Substitutions in a nanobody directed at a bacterial PCRF domain-containing protein

The target, a bacterial PCRF domain-containing protein: MALKVEVSVGELLDKITILEIKSERIDDPAKLVNVRRELELLRDTWNASPLAATDVAAEVTGLKTVNEELWEIEDDIRRHEAAADFGESFVKLARSVYHANDRRAALKKDLNLKCGSTLVEEKSYVDYSREKD

The starting nanobody: DVQLVESGGGLVQPGGSLRLSCAASGFTFSKYRMGWFRQAPGKEREFIGTIRAIDSATWYAVSEKGRFTISRDNSKNTLYLQMNSLRPEDTAVYYCARKSYDGGPDDYRYWGQGTLVTVSS

The two are predicted to dock like this:
């Protein structure tokens, strides 16, 4: 039994893109079972919402790209730290973290605006059962 | 199946140059960080450097600074290692590897068969 909380469209789709990346990149079958189960649950929540008819493809693609970038930046930061490599490349890397996070936040905001916050809140409940045709 | 096939190794004189290639298949090459490693006879496998997928940014081990260049061509699913100013101590089997995202930032689990580079007068 899972807890149900109200989340914005931006938060939901952001988490879906993160899980998609994990499902594509993780090789351990045991980890993949859990990742794919959660991804399916969140995709079902999204697809059950009338908001899923909204054309959000560009924003979701952008969000996935930014999350892929953030994963690579984290790896690079850890490698620079391990090597004590704190020169200009490290500074650029550190600055890229918050630039990427700003882009991620902007995309989440665009998703929320496009779908409307009040409508998103109501549609995030999984038992909202009927789409309007 | 993930497959990585290195080529371009051979005999070269000190001061010479070689370009190694790594042909990748069985995965979406453009989505994965790649790395180059080498193993000299009787030594442990040594990290040379890495290139990330999203913008081809590179990072090199300090010992290789300035002599080796990693690049990639996503349209050909090929990773490259340009080696200049070769020295006898660069003699090794050279391996390309694909990052595994299960572990930490240095976790490489998929390897090619290697290509031998011999630097000798």
């Amino acid at each position: 039994m899972a807890l149900k909380v109200e989340v914005s469209v931006g938060e939901l789709l952001d988490k879906i893109t993160i899980l998609e990346i994990k499902s594509e990149r993780i090789d351990d079958p045991a980890k993949l079972v859990n990742v794919r189960r959660e991804l399916e649950l969140l995709r079902d929540t999204w697809n059950a919402s009338p908001l899923a008819a909204t054309d959000v493809a560009a924003e979701v693609t952008g969000l996935k790209t930014v999350n892929e970038e953030l994963w690579e930046i984290e790896d690079d930061i850890r490698r620079h730290e391990a090597a004590a490599d704190f020169g200009e490349s490290f500074v650029k890397l550190a600055r890229s973290v918050y630039h990427a996070n700003d882009r991620r936040a902007a995309l989440k905001k665009d998703l929320n605006l496009k779908c409307g916050s009040t409508l998103v809140e109501e549609k995030s409940y999984v038992d909202y059962s009927r789409e309007k045709d | 199946d993930v497959q990585l096939v290195e080529s371009g190794g051979g005999l070269v004189q000190p001061g010479g140059s070689l370009r190694l290639s790594c042909a990748a298949s069985g995965f979406t090459f453009s989505k994965y960080r790649m790395g180059w490693f080498r193993q000299a006879p009787g030594k442990e496998r040594e990290f040379i450097g890495t290139i990330r997928a999203i913008d081809s940014a590179t990072w090199y081990a300090v010992s290789e600074k300035g002599r080796f260049t990693i690049s990639r061509d996503n349209s050909k699913n090929t990773l490259y290692l340009q080696m200049n100013s070769l020295r006898p101590e660069d003699t090794a089997v050279y391996y390309c590897a694909r990052k595994s995202y299960d572990g930490g930032p240095d976790d490489y689990r998929y390897w090619g068969q290697g290509t031998l580079v011999t630097v000798s007068s």

The site combined an acidic helical face of the target (Glu72, Asp75 and Asp76, flanked by Trp71 and Arg79) with a segment running from Arg25 into a loop bearing Asp27. The binder's Arg33, Arg52 and Lys99 formed salt bridges with the helix, Arg98 and Asp102 held the loop, and Tyr101 spanned the two regions.

All structures were computed, and every statement about binding is a prediction drawn from a modelled interface, with nothing measured. Residues are numbered sequentially along each chain, not by an antibody scheme. Substituted residues belong to the binder, and their contact partners to the target.

Trial 1 changed serine 100 to histidine and tyrosine 101 to tryptophan in CDR3. Ser100 had hydrogen-bonded to Asp27, while Tyr101 lay against Arg25 and Trp71 and hydrogen-bonded to Glu72. Predicted affinity was essentially unchanged, and the starting design remained the running best. His100 kept the Asp27 bond, and Trp101 lost Glu72 but reached Ile21 and made a backbone hydrogen bond to Trp71, so gains may have offset losses.

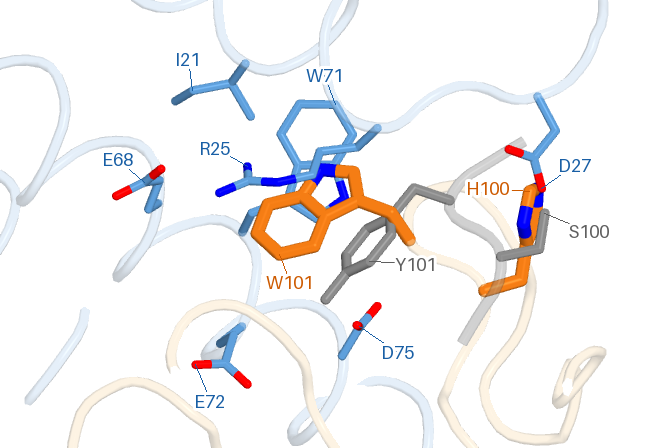
Serine 100 to histidine and tyrosine 101 to tryptophan near target Asp27, Trp71 and Glu72, with old side chains gray, new ones orange and target residues blue. Here and below, any dashes link polar atoms that lie close in one sampled model; the description keeps to bonds found in a majority of the models.

Trial 2 changed tyrosine 32 to phenylalanine and arginine 33 to lysine in CDR1. Tyr32 had touched Arg25 and hydrogen-bonded to the Glu24 backbone; Arg33 had paired with Glu72 and Asp76, close to the like-charged Arg79. The modelled interaction got stronger, and both substitutions were carried forward. Phe32 kept only the Arg25 contact, and Lys33 paired with Asp75 and Asp76. Less repulsion from Arg79 may have helped, although neither substitution was tested alone.

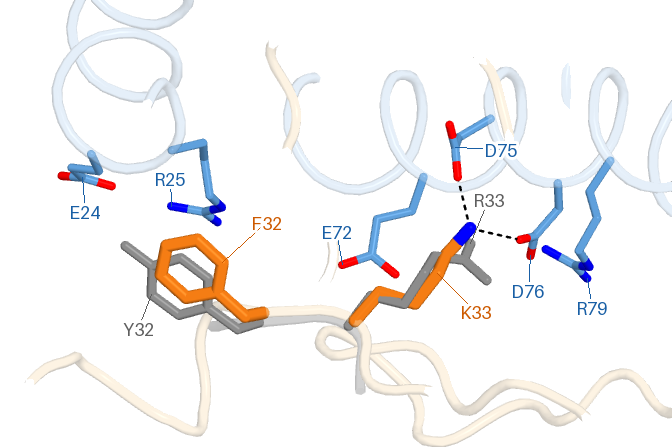
Tyrosine 32 to phenylalanine and arginine 33 to lysine near target Arg25, Asp75, Asp76 and Arg79.

Trial 3 changed alanine 53 to aspartate in CDR2 and tyrosine 101 to glycine. Ala53 had grazed Glu72, and Tyr101 had rested on Arg25 and Trp71. Predicted affinity decreased sharply. Asp53 gained a salt bridge to Arg25 but sat beside the negative Glu72, while Gly101 made only a backbone hydrogen bond to Asp27. Lost aromatic packing and added repulsion could both have contributed.

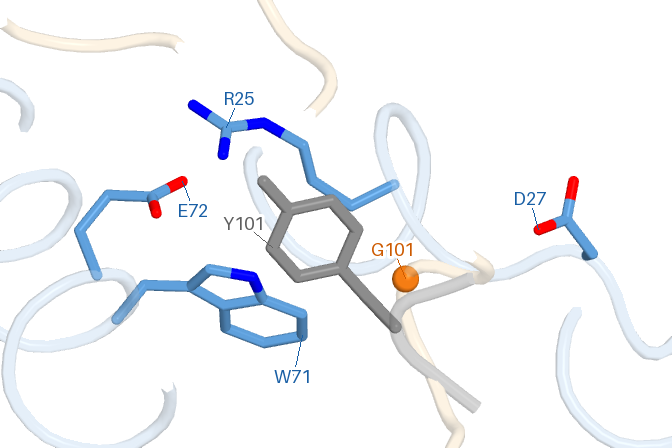
Tyrosine 101 to glycine, with target Arg25, Asp27, Trp71 and Glu72.

Trial 4 changed lysine 33 to leucine and, in CDR2, arginine 52 to tyrosine. Both old residues had formed salt bridges with Asp76, and Lys33 also with Asp75. The variant was a poorer predicted binder. Leu33 scarcely reached the helix, whereas Tyr52 hydrogen-bonded to Asp75, Arg79 and the Asp76 backbone. Neutral contacts apparently did not replace charge pairing on this acidic surface.

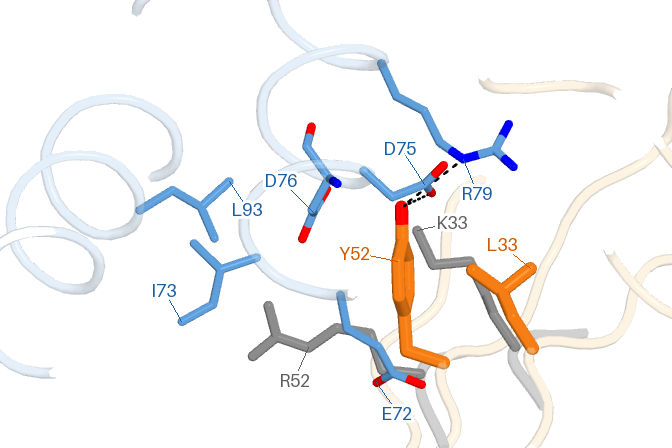
Lysine 33 to leucine and arginine 52 to tyrosine beside target Glu72, Asp75, Asp76 and Arg79.

Trial 5 changed glycine 104 to histidine at a CDR3 position that had only brushed Asp75. The substitution was computed to be unfavorable. His104 found no stable partner, and the contacts did not explain the decline.

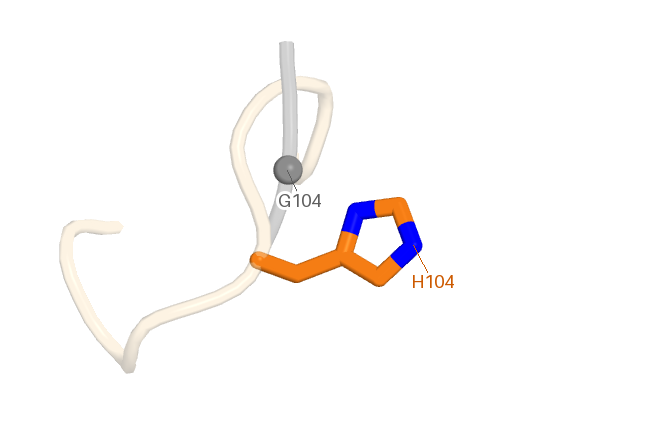
Glycine 104 to histidine, with no target residue near enough to be drawn.

Trial 6 changed isoleucine 54 to valine in CDR2 and lysine 99 to arginine in CDR3. Ile54 had lain against Glu69 and Glu72, and Lys99 had paired with Asp75. Predicted affinity increased, making this the running best. Both new residues kept those partners, while the binder's Tyr101 gained contact with Asp75 and its Pro105 shifted from Arg79 to Ala82. Together these conservative substitutions may have seated CDR3 better against the helix.

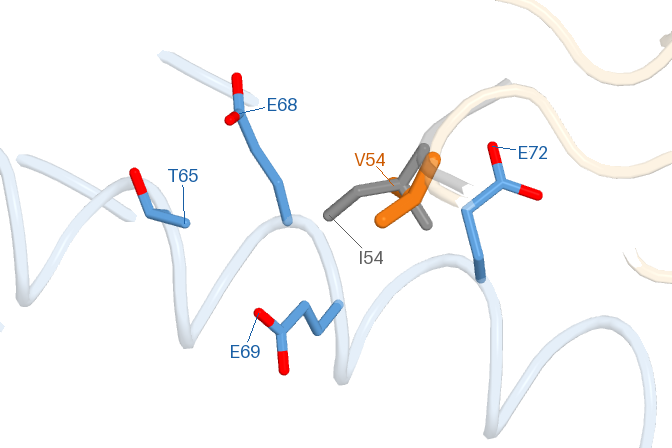
Isoleucine 54 to valine beside target Glu68, Glu69 and Glu72.

Trial 7 changed serine 100 to aspartate and aspartate 102 to phenylalanine. Ser100 by then made little contact with Asp27, whereas Asp102 hydrogen-bonded to the backbone of Asp27 and Asp28. The modelled interaction got much weaker. Asp100 placed a negative charge near Asp27, and Phe102 lay against Ile21, Lys22, Ile26 and Trp71. The new packing probably could not make up for the repulsion and the lost loop hydrogen bonds.

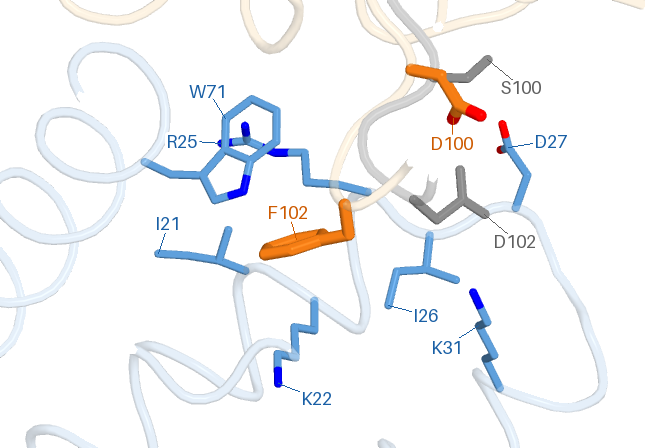
Serine 100 to aspartate and aspartate 102 to phenylalanine near target Ile21, Ile26, Asp27 and Trp71.

Trial 8 changed phenylalanine 32 to glutamate and aspartate 102 to arginine. Phe32 had leaned on Arg25, and Asp102 had gripped the target loop. The pair was predicted to impair binding severely. The binder could not be placed with confidence, so its new contacts and the cause remained uncertain.

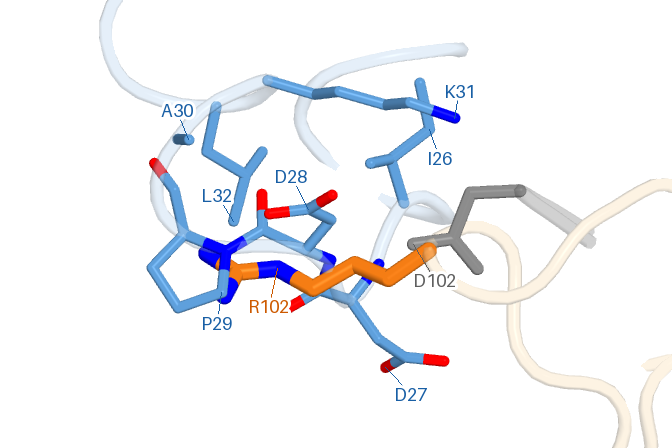
Aspartate 102 to arginine, with the variant laid onto the earlier design's pose, near target Ile26, Asp27, Asp28 and Lys31.

Trial 9 changed alanine 53 to serine, at the edge of contact with Glu72. Predicted affinity stayed about level, and alanine was retained. Ser53 hydrogen-bonded to Glu72, but the binder's neighboring Val54 lost contact with that residue, suggesting an even trade.

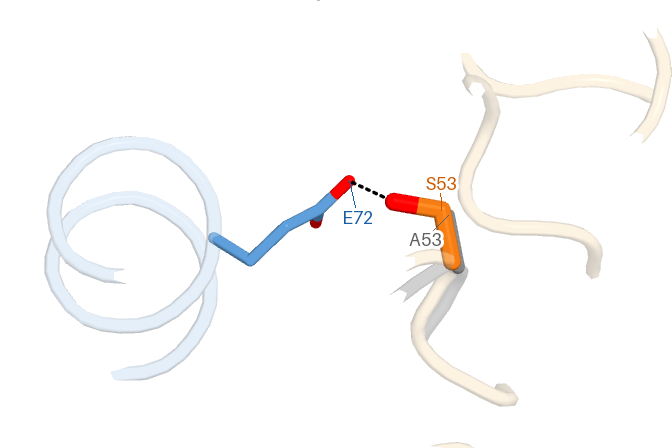
Alanine 53 to serine beside target Glu72.

Trial 10 changed arginine 98 to tryptophan and arginine 109 to serine in CDR3. Arg98 had formed a salt bridge with Asp27, while Arg109 had no consistent partner. The result was a far poorer predicted binder, for which no reliable bound arrangement emerged. Loss of the salt bridge was a plausible cause, but a role for Arg109 could not be excluded.

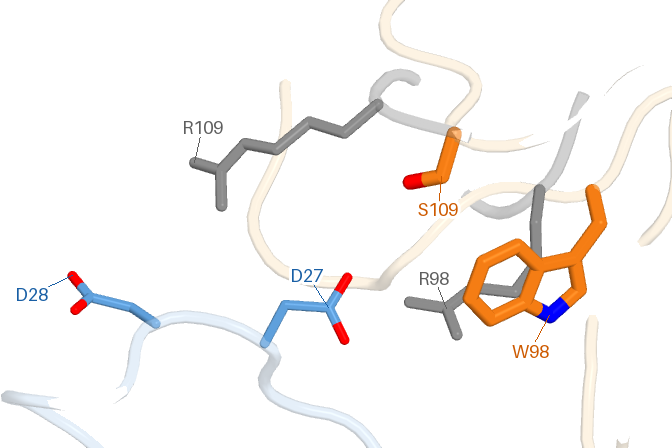
Arginine 98 to tryptophan and arginine 109 to serine, with target Asp27 and Asp28.

Trial 11 changed tyrosine 101 to phenylalanine. The tyrosine had contacted Arg25, Trp71, Glu72 and Asp75, with a hydrogen bond to Glu72. Removing its hydroxyl was computed to be highly unfavorable. Phe101 kept Arg25 and Trp71 and added Ile26, but lost both acidic partners. Since tryptophan had been tolerated in trial 1 without the Glu72 bond, the position may suit a large ring with a polar group, without requiring that particular bond.

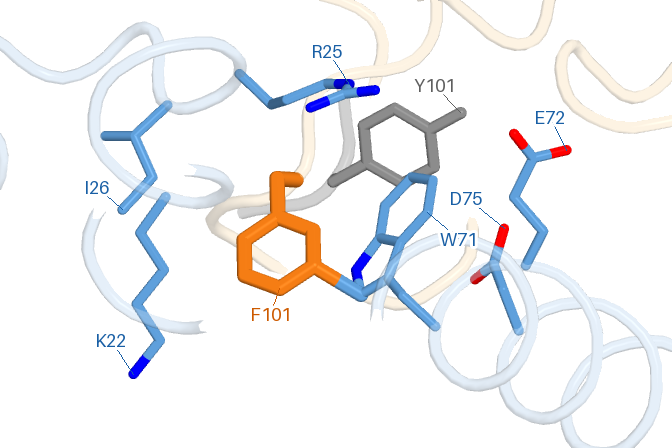
Tyrosine 101 to phenylalanine among target Arg25, Ile26, Trp71, Glu72 and Asp75.

Trial 12 changed lysine 31 to histidine in CDR1. The lysine had paired with Glu24 but lay near the positive Arg25 and Lys64. The substitution was predicted to improve binding and joined the running best. His31 stayed against Glu24 and Arg25 and made a backbone hydrogen bond to Arg25. Histidine is mostly uncharged at neutral pH, so relief from repulsion probably outweighed the lost salt bridge.

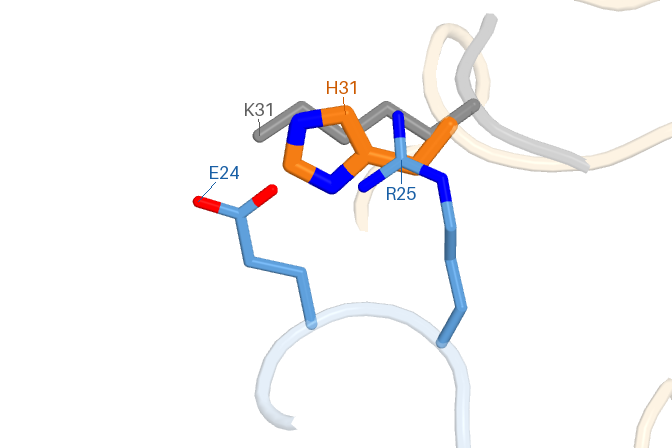
Lysine 31 to histidine beside target Glu24 and Arg25.

Trial 13 changed lysine 33 to arginine and aspartate 102 to glycine. Lys33 had paired with Glu72, Asp75 and Asp76, and Asp102 had bonded to the loop backbone. A large decrease in predicted affinity followed. Arg33 preserved the salt bridges, whereas Gly102 made only a backbone hydrogen bond to the target's Lys31. This pointed toward the lost loop contacts, without isolating them as the cause.

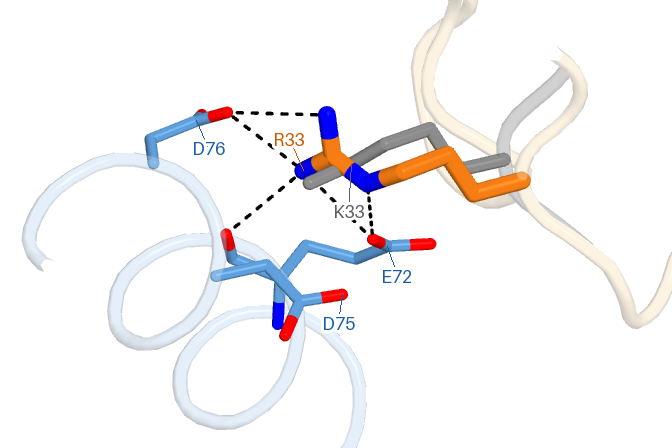
Lysine 33 to arginine facing target Glu72, Asp75 and Asp76.

Trial 14 changed valine 54 to isoleucine and tyrosine 101 to isoleucine. Val54 had touched Glu68, Glu69 and Glu72, and Tyr101 had stretched from Arg25 to the acidic helix. The modelled interaction became far weaker. Ile54 exchanged its packing against Glu72 for a backbone hydrogen bond. Ile101 touched Arg25, Ile26 and Trp71 but lost Glu72 and Asp75, as phenylalanine had, again suggesting that hydrophobic contact alone was insufficient.

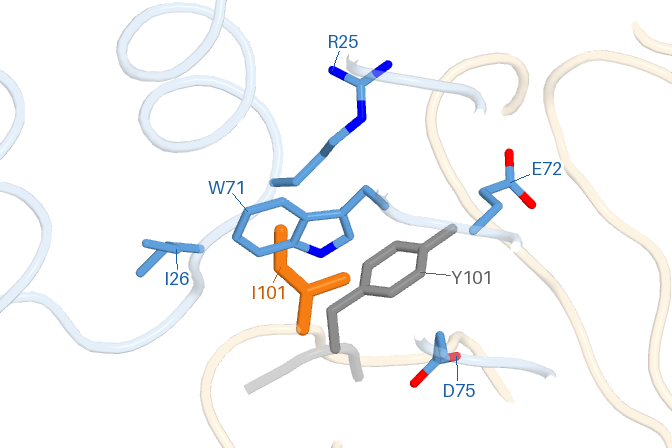
Tyrosine 101 to isoleucine among target Arg25, Ile26, Trp71, Glu72 and Asp75.

Trial 15 changed arginine 99 to lysine and tyrosine 101 to arginine. Arg99 had paired with Asp75, which Tyr101 had touched along with Arg25, Trp71 and Glu72. The combination was computed to be strongly unfavorable. Lys99 kept the salt bridge, while Arg101 gave up Glu72 and Asp75 for Glu74 and approached the positive Arg78. The new charge pair apparently did not cover those costs.

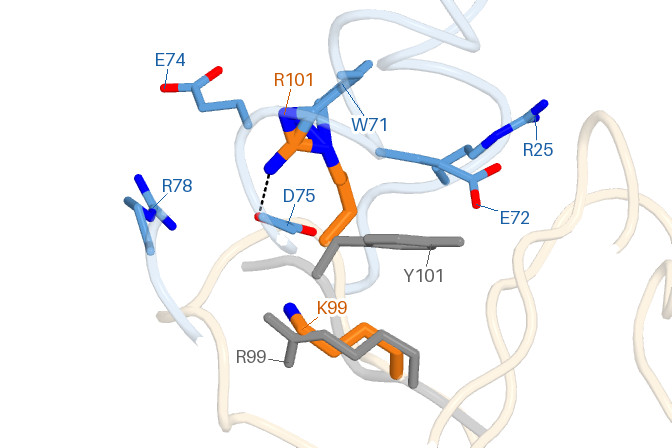
Arginine 99 to lysine and tyrosine 101 to arginine near target Trp71, Glu74, Asp75 and Arg78.

Trial 16 changed phenylalanine 32 to tyrosine and arginine 52 to lysine. Phe32 had touched Arg25, and Arg52 had lain along Glu72 and Ile73 while pairing with Asp76. Predicted affinity decreased greatly. Tyr32 added a hydrogen bond to the Arg25 backbone, and Lys52 kept the salt bridge but lost Ile73. Arginine's broader head group may fit better here, though these modest contact changes did not account for so large an effect.

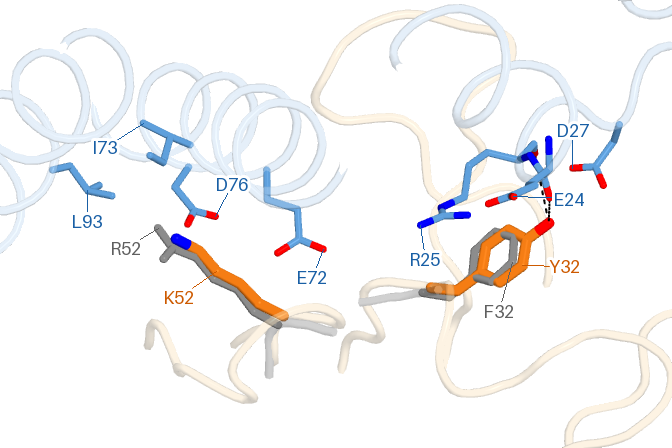
Phenylalanine 32 to tyrosine and arginine 52 to lysine near target Arg25, Glu72, Ile73 and Asp76.

Trial 17 changed tyrosine 101 to threonine, replacing the side chain that had contacted Arg25, Trp71, Glu72 and Asp75. This gave a much poorer predicted binder. Thr101 hydrogen-bonded to Trp71 and touched Asp75, but lost Arg25 and Glu72, presumably because it was too short to span the site.

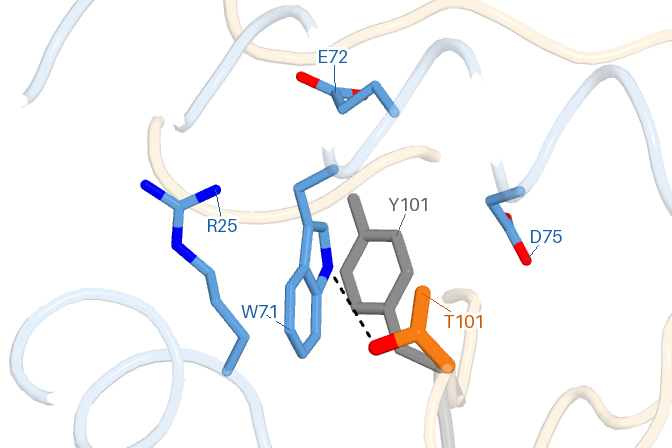
Tyrosine 101 to threonine among target Arg25, Trp71, Glu72 and Asp75.

The best design overall came from trial 12 and was a far better predicted binder than the start. It carried the new residues His31, Phe32, Lys33, Val54 and Arg99.

Its sequence: DVQLVESGGGLVQPGGSLRLSCAASGFTFSHFKMGWFRQAPGKEREFIGTIRAVDSATWYAVSEKGRFTISRDNSKNTLYLQMNSLRPEDTAVYYCARRSYDGGPDDYRYWGQGTLVTVSS

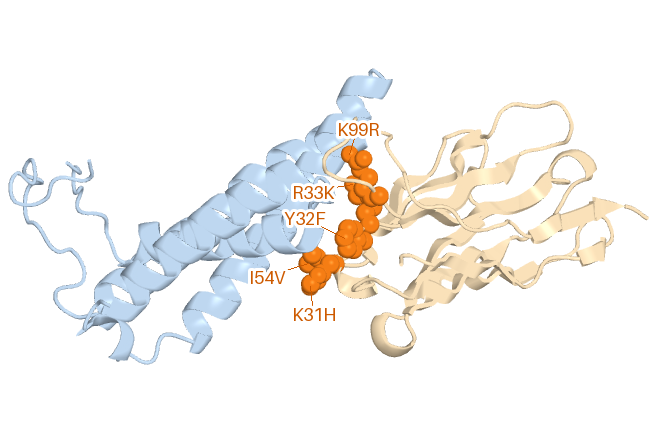
The whole final complex, with the target pale blue, the binder pale orange and side chains that differ from the start as orange spheres.

Overall, the predictions favored positive side chains facing the target's Glu72, Asp75 and Asp76, best supplied here by the binder's Lys33, Arg52 and Arg99. At binder position 101 they favored a large aromatic residue with a polar group: tyrosine far outperformed phenylalanine and threonine, and tryptophan was tolerated alongside His100. They also favored keeping Arg98 paired with the target's Asp27 and Asp102 bonded to that loop's backbone, despite the nearby negative charges. Beside the target's Arg25, histidine was preferred to lysine at binder position 31, while the binder's Phe32, Val54, Trp59 and Pro105 supplied the surrounding packing. Of these preferences, only those at positions 31 and 101 were isolated by single substitutions.

The predictions argued against small, purely hydrophobic or positive side chains at binder position 101, and against histidine in place of Gly104. They also disfavored combinations that removed the binder's charges at positions 33, 52 or 98, replaced its Asp102, or put aspartate at 53 or 100 beside the target's acidic residues.